The target was the LysM peptidoglycan-binding domain-containing protein from Mordavella massiliensis.

Target sequence: MIESSQSVQAQDPDTAAGTQKFYKSIEIGSGDTLWDLAESYTEGTDISIQEYVCDLMDINQLENDLIHEGQYLTVVYYR

Starting antibody Fv, numbered sequentially along each chain: VH: EVQLVESGGGLMRPGGSLKLSCAASGFDFSKFSMSWVRQTPEKRLEWVAYISYRGKLIYYADTEKGRFTISRDNAKNTLYLQLSSLKIEDTAMYYCVRLRHGSTSGPYWGQGTSVTVSS VL: DIKMTQSPSSMYASLGERVTFTCKASQDIGNEVSWFQQRPGKSPKTLIYRGSNLADGVPSRFSGSGSGQDYSLTISSLEYEDMGVYFCLQDRSYTMTFGGGTKLELK

The predicted pose of the binder on its target:
């Protein structure tokens, strides 16, 4: 379950014009996939789902797109 | 100027193998995920394979699973497609495609390389 | 898989006419549609990406619109050089799926 209780990570705003990048830690629930997360976090942005998946893998040092229940994952979101 | 130049196509018999290459220039190849797409003689377009910009994610169309291998060499700005166990239905023009990157780039198509499989 | 449906398979238009191509996705694709043109014997050329963004070097007479499952490409005033086949595609995820194309012919 993507929305399990978690701590919000410190913000790390990107100084790029008009867009700020934020980070938070979430706990992975049963049945969650990296692709489902990407669909959720890219909604309303100009970032593609496949690009976001690859970026999350870089941030979390993942070797593939598999994630597991109970795992903590750093995600990025934009304002 | 962005360029994608495919090579390595040719005429093959069923069961043969070919390795296609796609040379990229004019952009930072290492920041773009890539796909191979083919166009059949009937002009139908079919996605073949995907590889992420770091090469960690690789996906194939169901019809090609197990016969084709996509790879990339970011140091050489080159994308590859190894075709094995070729069938007559693999006859097509093969394009490498640089995938969309944010709002600043749309999909970009290469020049294509022709693969013909006939007995 | 997300299916993309284009209809009709061909259409006829006169120079100077407004021409509209349509494409329907089997599910909501979040505006992740691109349109490309293919002239006979040539490689595809992207015209529009992410719904309405004009690709570099493409004349402003081309525009894209739509949302959800229904998308359109419009040529505001047809020119002779616009003859060819027009395809839509979705690239929402790691796959790409394509419409069957619409051939544009001079009336």
């Amino acid at each position: 379950m993507i929305e399990s209780s978690q701590s919000v990570q410190a913000q790390d705003p990107d100084t790029a014009a008009g867009t700020q990048k934020f980070y938070k830690s979430i706990e992975i629930g049963s049945g969650d996939t990296l692709w489902d997360l990407a669909e959720s976090y890219t909604e309303g942005t100009d970032i593609s789902i496949q690009e976001y998946v690859c970026d999350l893998m870089d941030i979390n040092q993942l070797e593939n797109d598999l994630i597991h229940e109970g795992q903590y994952l750093t995600v990025v979101y934009y304002r | 100027e962005v360029q994608l130049v495919e090579s390595g196509g040719g005429l093959m018999r069923p069961g043969g193998s070919l390795k296609l290459s796609c040379a990229a220039s004019g952009f930072d190849f290492s920041k773009f995920s890539m796909s191979w797409v083919r166009q059949t003689p009937e002009k139908r377009l079919e996605w073949v394979a995907y590889i992420s910009y770091r090469g960690k994610l690789i996906y194939y169309a169901d019809t090609e699973k197990g016969r084709f291998t996509i790879s990339r060499d970011n140091a050489k700005n080159t994308l590859y497609l190894q075709l094995s166990s070729l069938k007559i239905e693999d006859t097509a023009m093969y394009y490498c495609v640089r995938l969309r990157h944010g709002s600043t780039s749309g999909p970009y198509w290469g020049q294509g390389t022709s693969v013909t499989v006939s007995s | 898989d997300i299916k993309m449906t284009q209809s009709p398979s061909s259409m006829y238009a006169s120079l100077g006419e407004r021409v509209t191509f349509t494409c329907k996705a089997s599910q909501d694709i979040g505006n992740e549609v691109s349109w490309f043109q293919q002239r006979p014997g040539k490689s595809p050329k992207t015209l529009i990406y992410r719904g309405s963004n004009l690709a570099d070097g493409v004349p402003s007479r081309f525009s894209g619109s739509g949302s959800g499952q229904d998308y359109s490409l419009t040529i505001s005033s047809l020119e002779y050089e616009d003859m060819g086949v027009y395809f839509c595609l979705q690239d929402r995820s790691y796959t790409m799926t394509f419409g069957g194309g619409t051939k544009l012919e001079l009336k």

All structures and binding outcomes were computed, with no experimental measurement behind them.

## Mutant 1

Heavy-chain Y53->D with S103->N had a large predicted cost for complex formation. Y53 in CDR-H2 had packed against target C54 and hydrogen-bonded to target D55 and D58, while S103 in CDR-H3 had bonded to target D46. The mutant could not be placed reliably. Aspartate was plausibly repelled by the acidic helix, although neither swap was tested alone.

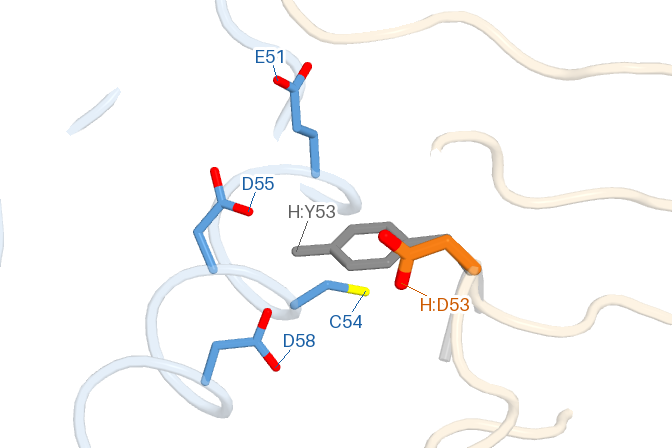
Heavy-chain Y53->D overlaid on the earlier pose near target C54, D55 and D58, with the old side chain gray, the new orange and the target blue. Each close-up shows one of several predicted models, with close polar atoms joined by dashes; some don't hold up in repeat predictions, and the text doesn't count them.

## Mutant 2

Light-chain S93->R was predicted to bind better than the starting design and became the current lead. This CDR-L3 serine had only grazed the target. Arginine packed against target W35 and E39 and formed salt bridges with D36 and E39, suggesting that its reach and polar tip suited this acidic helix.

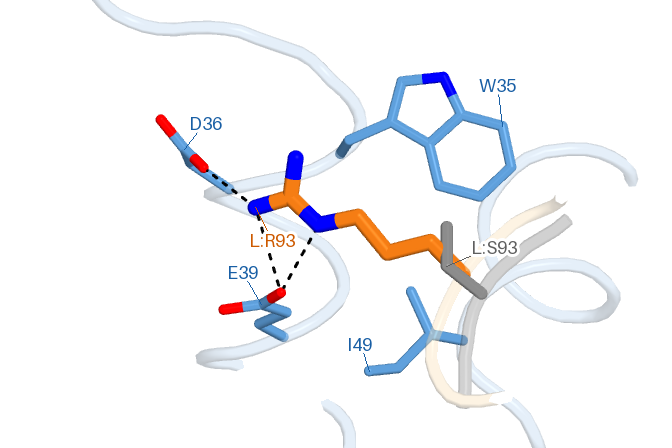
Light-chain S93->R beside target W35, D36 and E39.

## Mutant 3

Light-chain G30->R probably made no real difference to predicted affinity and was not retained. The CDR-L1 glycine had lacked stable contacts. Arginine bonded to the backbone of target E39 and formed salt bridges with E39 and E43, so extra charge pairs did not guarantee a gain.

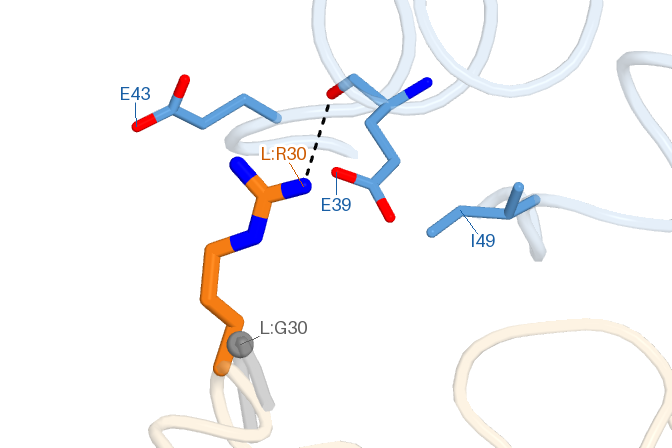
Light-chain G30->R near target E39 and E43.

## Mutant 4

With heavy-chain L57->G, binding was expected to weaken greatly. The CDR-H2 leucine had rested against target M57, N64 and D65, whereas glycine only brushed M57. Heavy-chain S33 and Y50 also lost hydrogen bonds to target Q50, and heavy-chain K56 lost its salt bridge to target E63. Leucine's bulk apparently helped seat its neighbours.

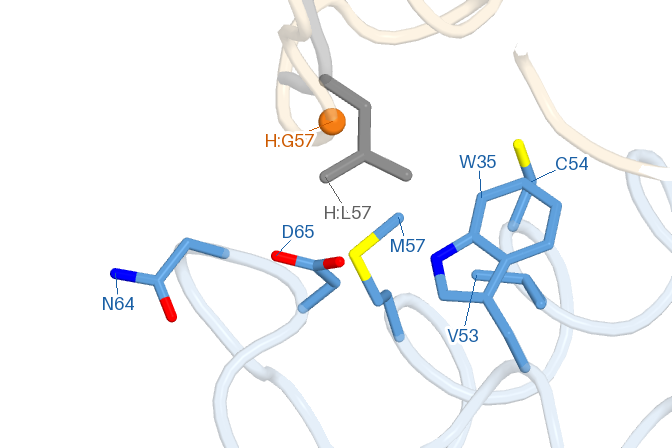
Heavy-chain L57->G near target M57, N64 and D65.

## Mutant 5

Light-chain R93->I brought a predicted loss in binding. Isoleucine packed against target W35 and I49 but gave up the salt bridges to D36 and E39. Hydrophobic contact alone seemed a poor substitute.

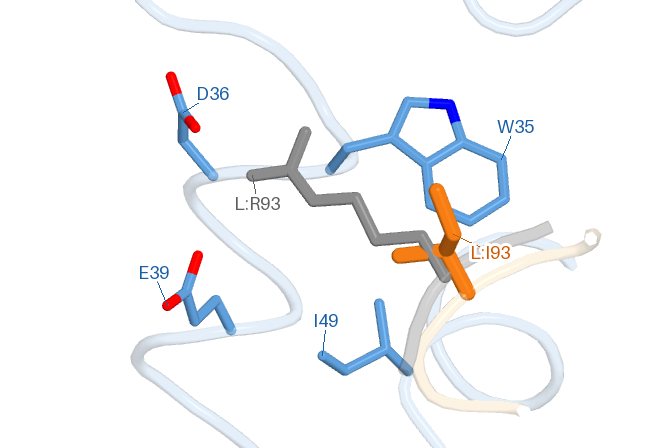
Light-chain R93->I beside target W35, E39 and I49.

## Mutant 6

Set against the current lead, heavy-chain R100->Y with light-chain R93->E was computed to be far inferior. R100 in CDR-H3 had packed against target S48 and hydrogen-bonded with target D46 and Q50. No dependable pose emerged. Glutamate may have been repelled by target D36 and E39, but the swaps could not be separated.

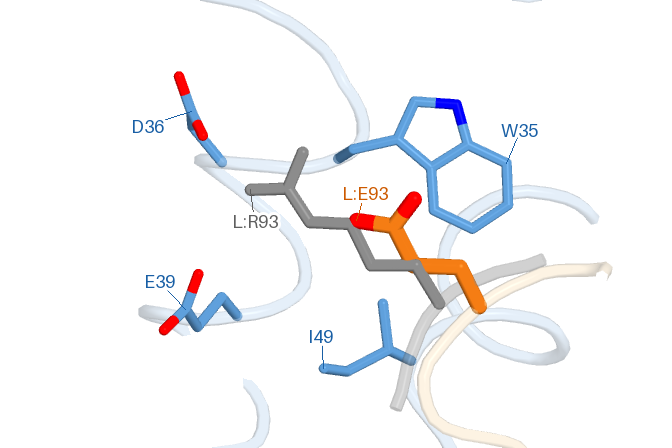
Light-chain R93->E near target W35, D36 and E39.

## Mutant 7

Heavy-chain Y53->G with L57->Y probably caused a large drop in modelled affinity. The binding arrangement was uncertain. Glycine removed the ring that had met target C54, D55 and D58, and tyrosine may have crowded leucine's site by target M57.

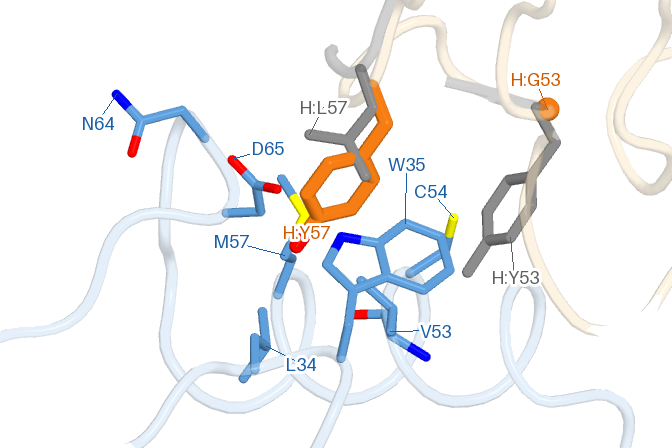
Heavy-chain L57->Y and Y53->G overlaid on the earlier pose near target C54, M57, N64 and D65.

## Mutant 8

Introducing heavy-chain R54->V was expected to weaken binding. The CDR-H2 arginine had packed against target D58 and formed a salt bridge with it. Valine made no lasting contact, presumably being too short and uncharged, and heavy-chain Y53 also lost its bond to D58.

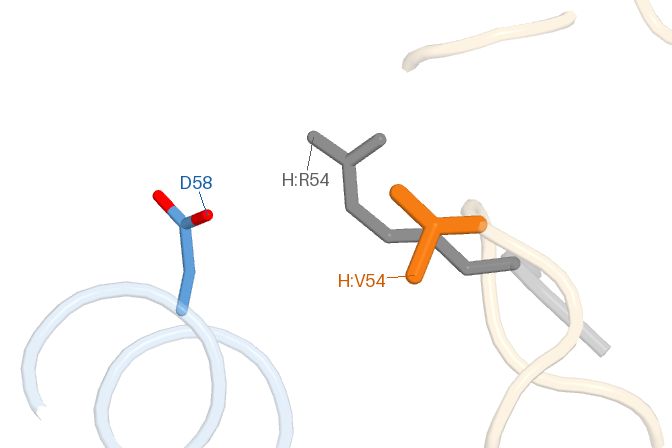
Heavy-chain R54->V near target D58.

## Mutant 9

Heavy-chain Y53->R with H101->R gave a predicted gain, and the pair entered the current lead. R53 kept tyrosine's packing against target C54, bonded to its backbone, and replaced hydrogen bonds to target D55 and D58 with salt bridges. In CDR-H3, H101 had lain against target E51, while R101 formed a salt bridge with target D14. Charge complementarity probably helped, though each swap's share was unresolved.

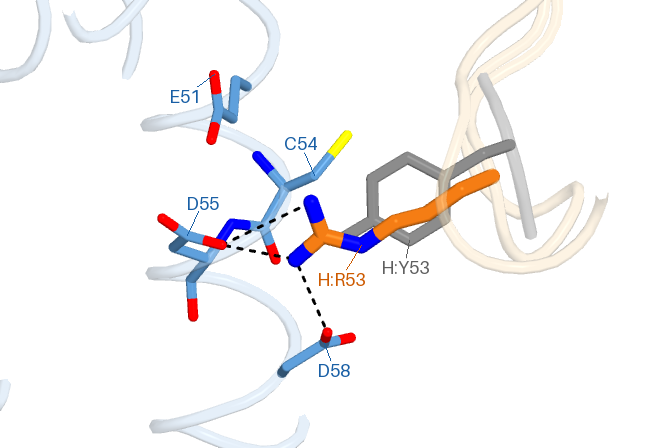
Heavy-chain Y53->R beside target C54, D55 and D58.

## Mutant 10

Light-chain T95->P was computed to bind far worse than the current lead. Neither residue made steady contact with the target, but light-chain R93 lost its packing against target W35 and E39. Proline's rigid backbone may have distorted CDR-L3.

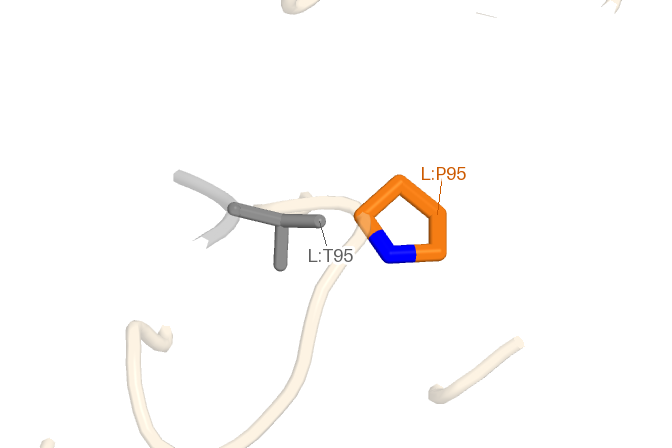
Light-chain T95->P, with no target residue close enough to draw.

## Mutant 11

Heavy-chain S33->Q probably lowered predicted affinity. The CDR-H1 serine had hydrogen-bonded to target Q50, whereas glutamine merely packed against Q50 and C54. Heavy-chain Y50 and R100 lost their bonds to Q50, which bonded to the light-chain backbone instead. The larger side chain seemed to disturb this network.

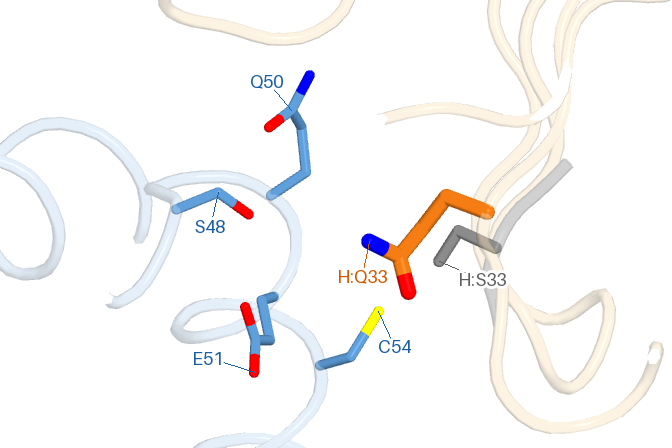
Heavy-chain S33->Q beside target Q50 and C54.

## Mutant 12

With heavy-chain R53->Q and light-chain Y94->F, binding was expected to decline. Q53 still packed against target C54 but lost the salt bridges to D55 and D58. F94 in CDR-L3 met target W35 as tyrosine had. The lost charge was the likelier cause, though it was not isolated.

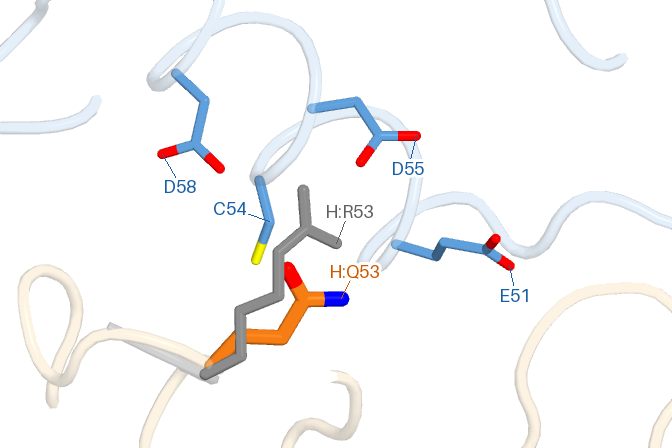
Heavy-chain R53->Q near target C54, D55 and D58.

## Mutant 13

Heavy-chain R53->F meant a predicted loss for the complex. Phenylalanine preserved the packing against target C54 but none of arginine's polar bonds. This single swap suggested that packing alone fell short beside target D55 and D58.

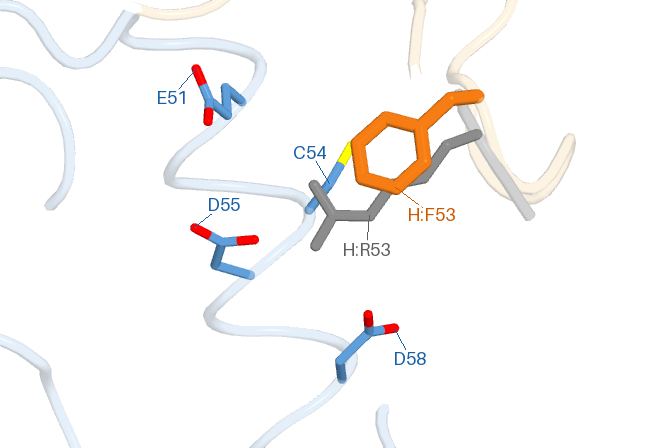
Heavy-chain R53->F near target C54, D55 and D58.

## Mutant 14

Heavy-chain R53->Y with light-chain R93->G was modelled as inferior to the current lead. Y53 hydrogen-bonded to target D55 and the C54 backbone, while G93 only skimmed target W35 and Q50. Both positions lost their salt bridges, and a new one from heavy-chain R101 to target D55 apparently did not compensate.

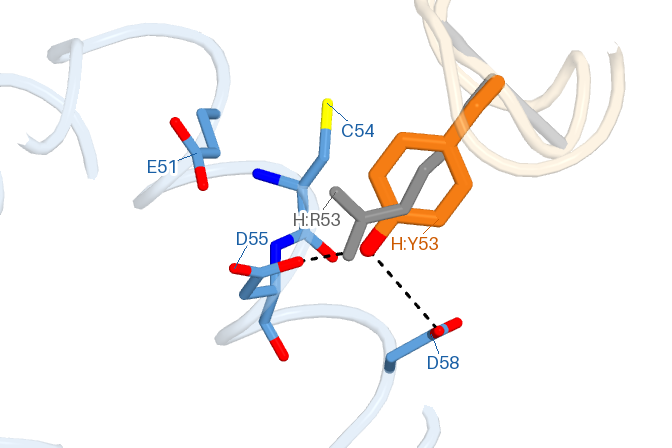
Heavy-chain R53->Y near target C54, D55 and D58.

## Mutant 15

Light-chain R93->Y probably left predicted affinity about unchanged and was not adopted. Tyrosine lacked arginine's salt bridges but packed against target W35, E39 and I49 and hydrogen-bonded to E39. Positive charge therefore seemed dispensable here, given broad packing and a polar bond to E39.

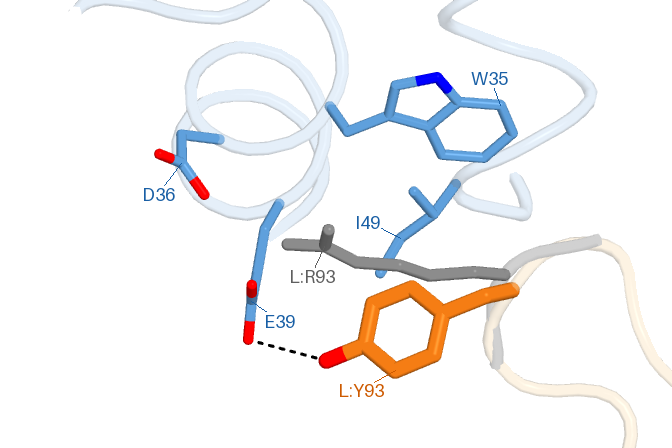
Light-chain R93->Y beside target W35, E39 and I49.

## Mutant 16

Introducing heavy-chain R100->L with light-chain R93->I was expected to weaken binding sharply. No trustworthy pose was obtained. Isoleucine alone had been less damaging in an earlier lead, hinting that R100 mattered too. Leucine's side chain could not replace its hydrogen bond to the target D46 backbone.

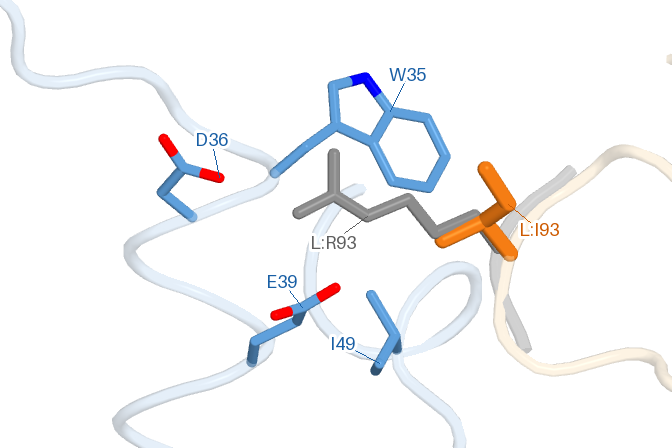
Light-chain R93->I overlaid on the earlier pose near target W35, D36 and E39.

## Mutant 17

Heavy-chain K56->Q with light-chain R93->Q produced a large predicted loss. Q56 in CDR-H2 still touched target M57 but lost lysine's salt bridge to E63 and its bond to the L62 backbone. Q93 kept contact with target W35 and hydrogen-bonded to E39. Losing salt bridges at both sites probably outweighed what remained.

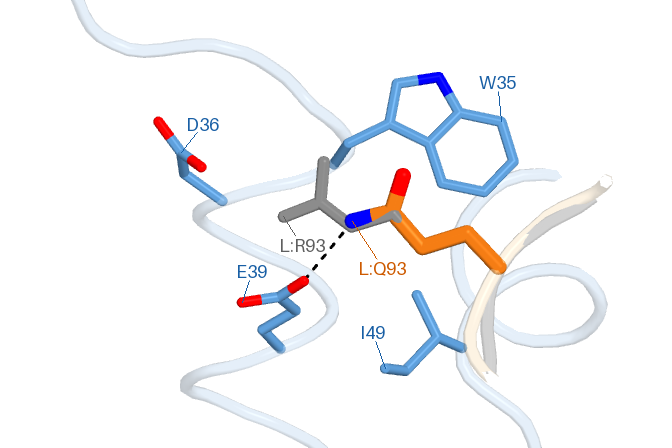
Light-chain R93->Q beside target W35, D36 and E39.

## Mutant 18

Light-chain G30->R, now in a lead carrying heavy-chain R53 and R101, was computed to bind better and was retained. Where glycine had made no stable contact, arginine hydrogen-bonded to target T42 and the E39 backbone. Light-chain R92 lost its packing against target I49. The contacts did not clearly explain why this swap had been neutral earlier.

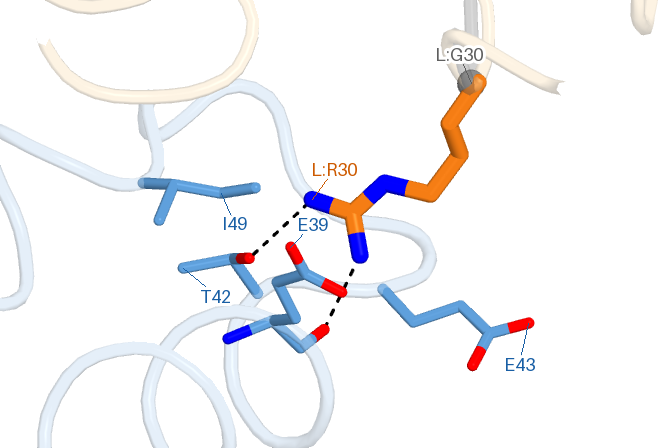
Light-chain G30->R near target E39, T42 and E43.

## Final design

Mutant 18 was the best overall, combining heavy-chain Y53->R and H101->R with light-chain S93->R and G30->R. It had a confidently modelled interface and was predicted to bind far better than the starting design.

Final sequence: VH: EVQLVESGGGLMRPGGSLKLSCAASGFDFSKFSMSWVRQTPEKRLEWVAYISRRGKLIYYADTEKGRFTISRDNAKNTLYLQLSSLKIEDTAMYYCVRLRRGSTSGPYWGQGTSVTVSS VL: DIKMTQSPSSMYASLGERVTFTCKASQDIRNEVSWFQQRPGKSPKTLIYRGSNLADGVPSRFSGSGSGQDYSLTISSLEYEDMGVYFCLQDRRYTMTFGGGTKLELK

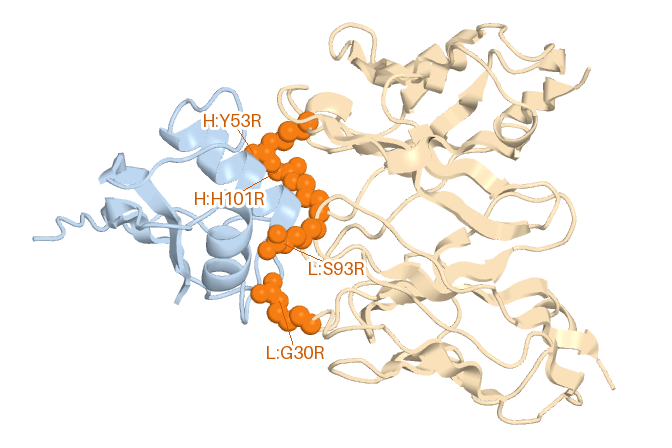
The final complex, with the target pale blue, the binder pale orange and the changed side chains as orange spheres.

The predictions favored long, basic side chains facing the target's acidic residues: heavy-chain R53 and R54 at D55 and D58, and light-chain R93 at D36 and E39. Tyrosine served about equally at light-chain 93, where packing against target W35 plus a polar bond to E39 seemed sufficient. Heavy-chain K56 at target E63, R100 at D46 and R101 at D14 fitted the pattern but were never changed alone. Light-chain R30 helped only in the later lead.

The models also favored the small heavy-chain S33 bonding to target Q50, and the hydrophobic heavy-chain L57 against target M57. They argued against purely hydrophobic replacements for the interface arginines, glycine at heavy-chain 57, proline at light-chain 95 and, on evidence from paired swaps only, acidic residues facing the target's acidic helices.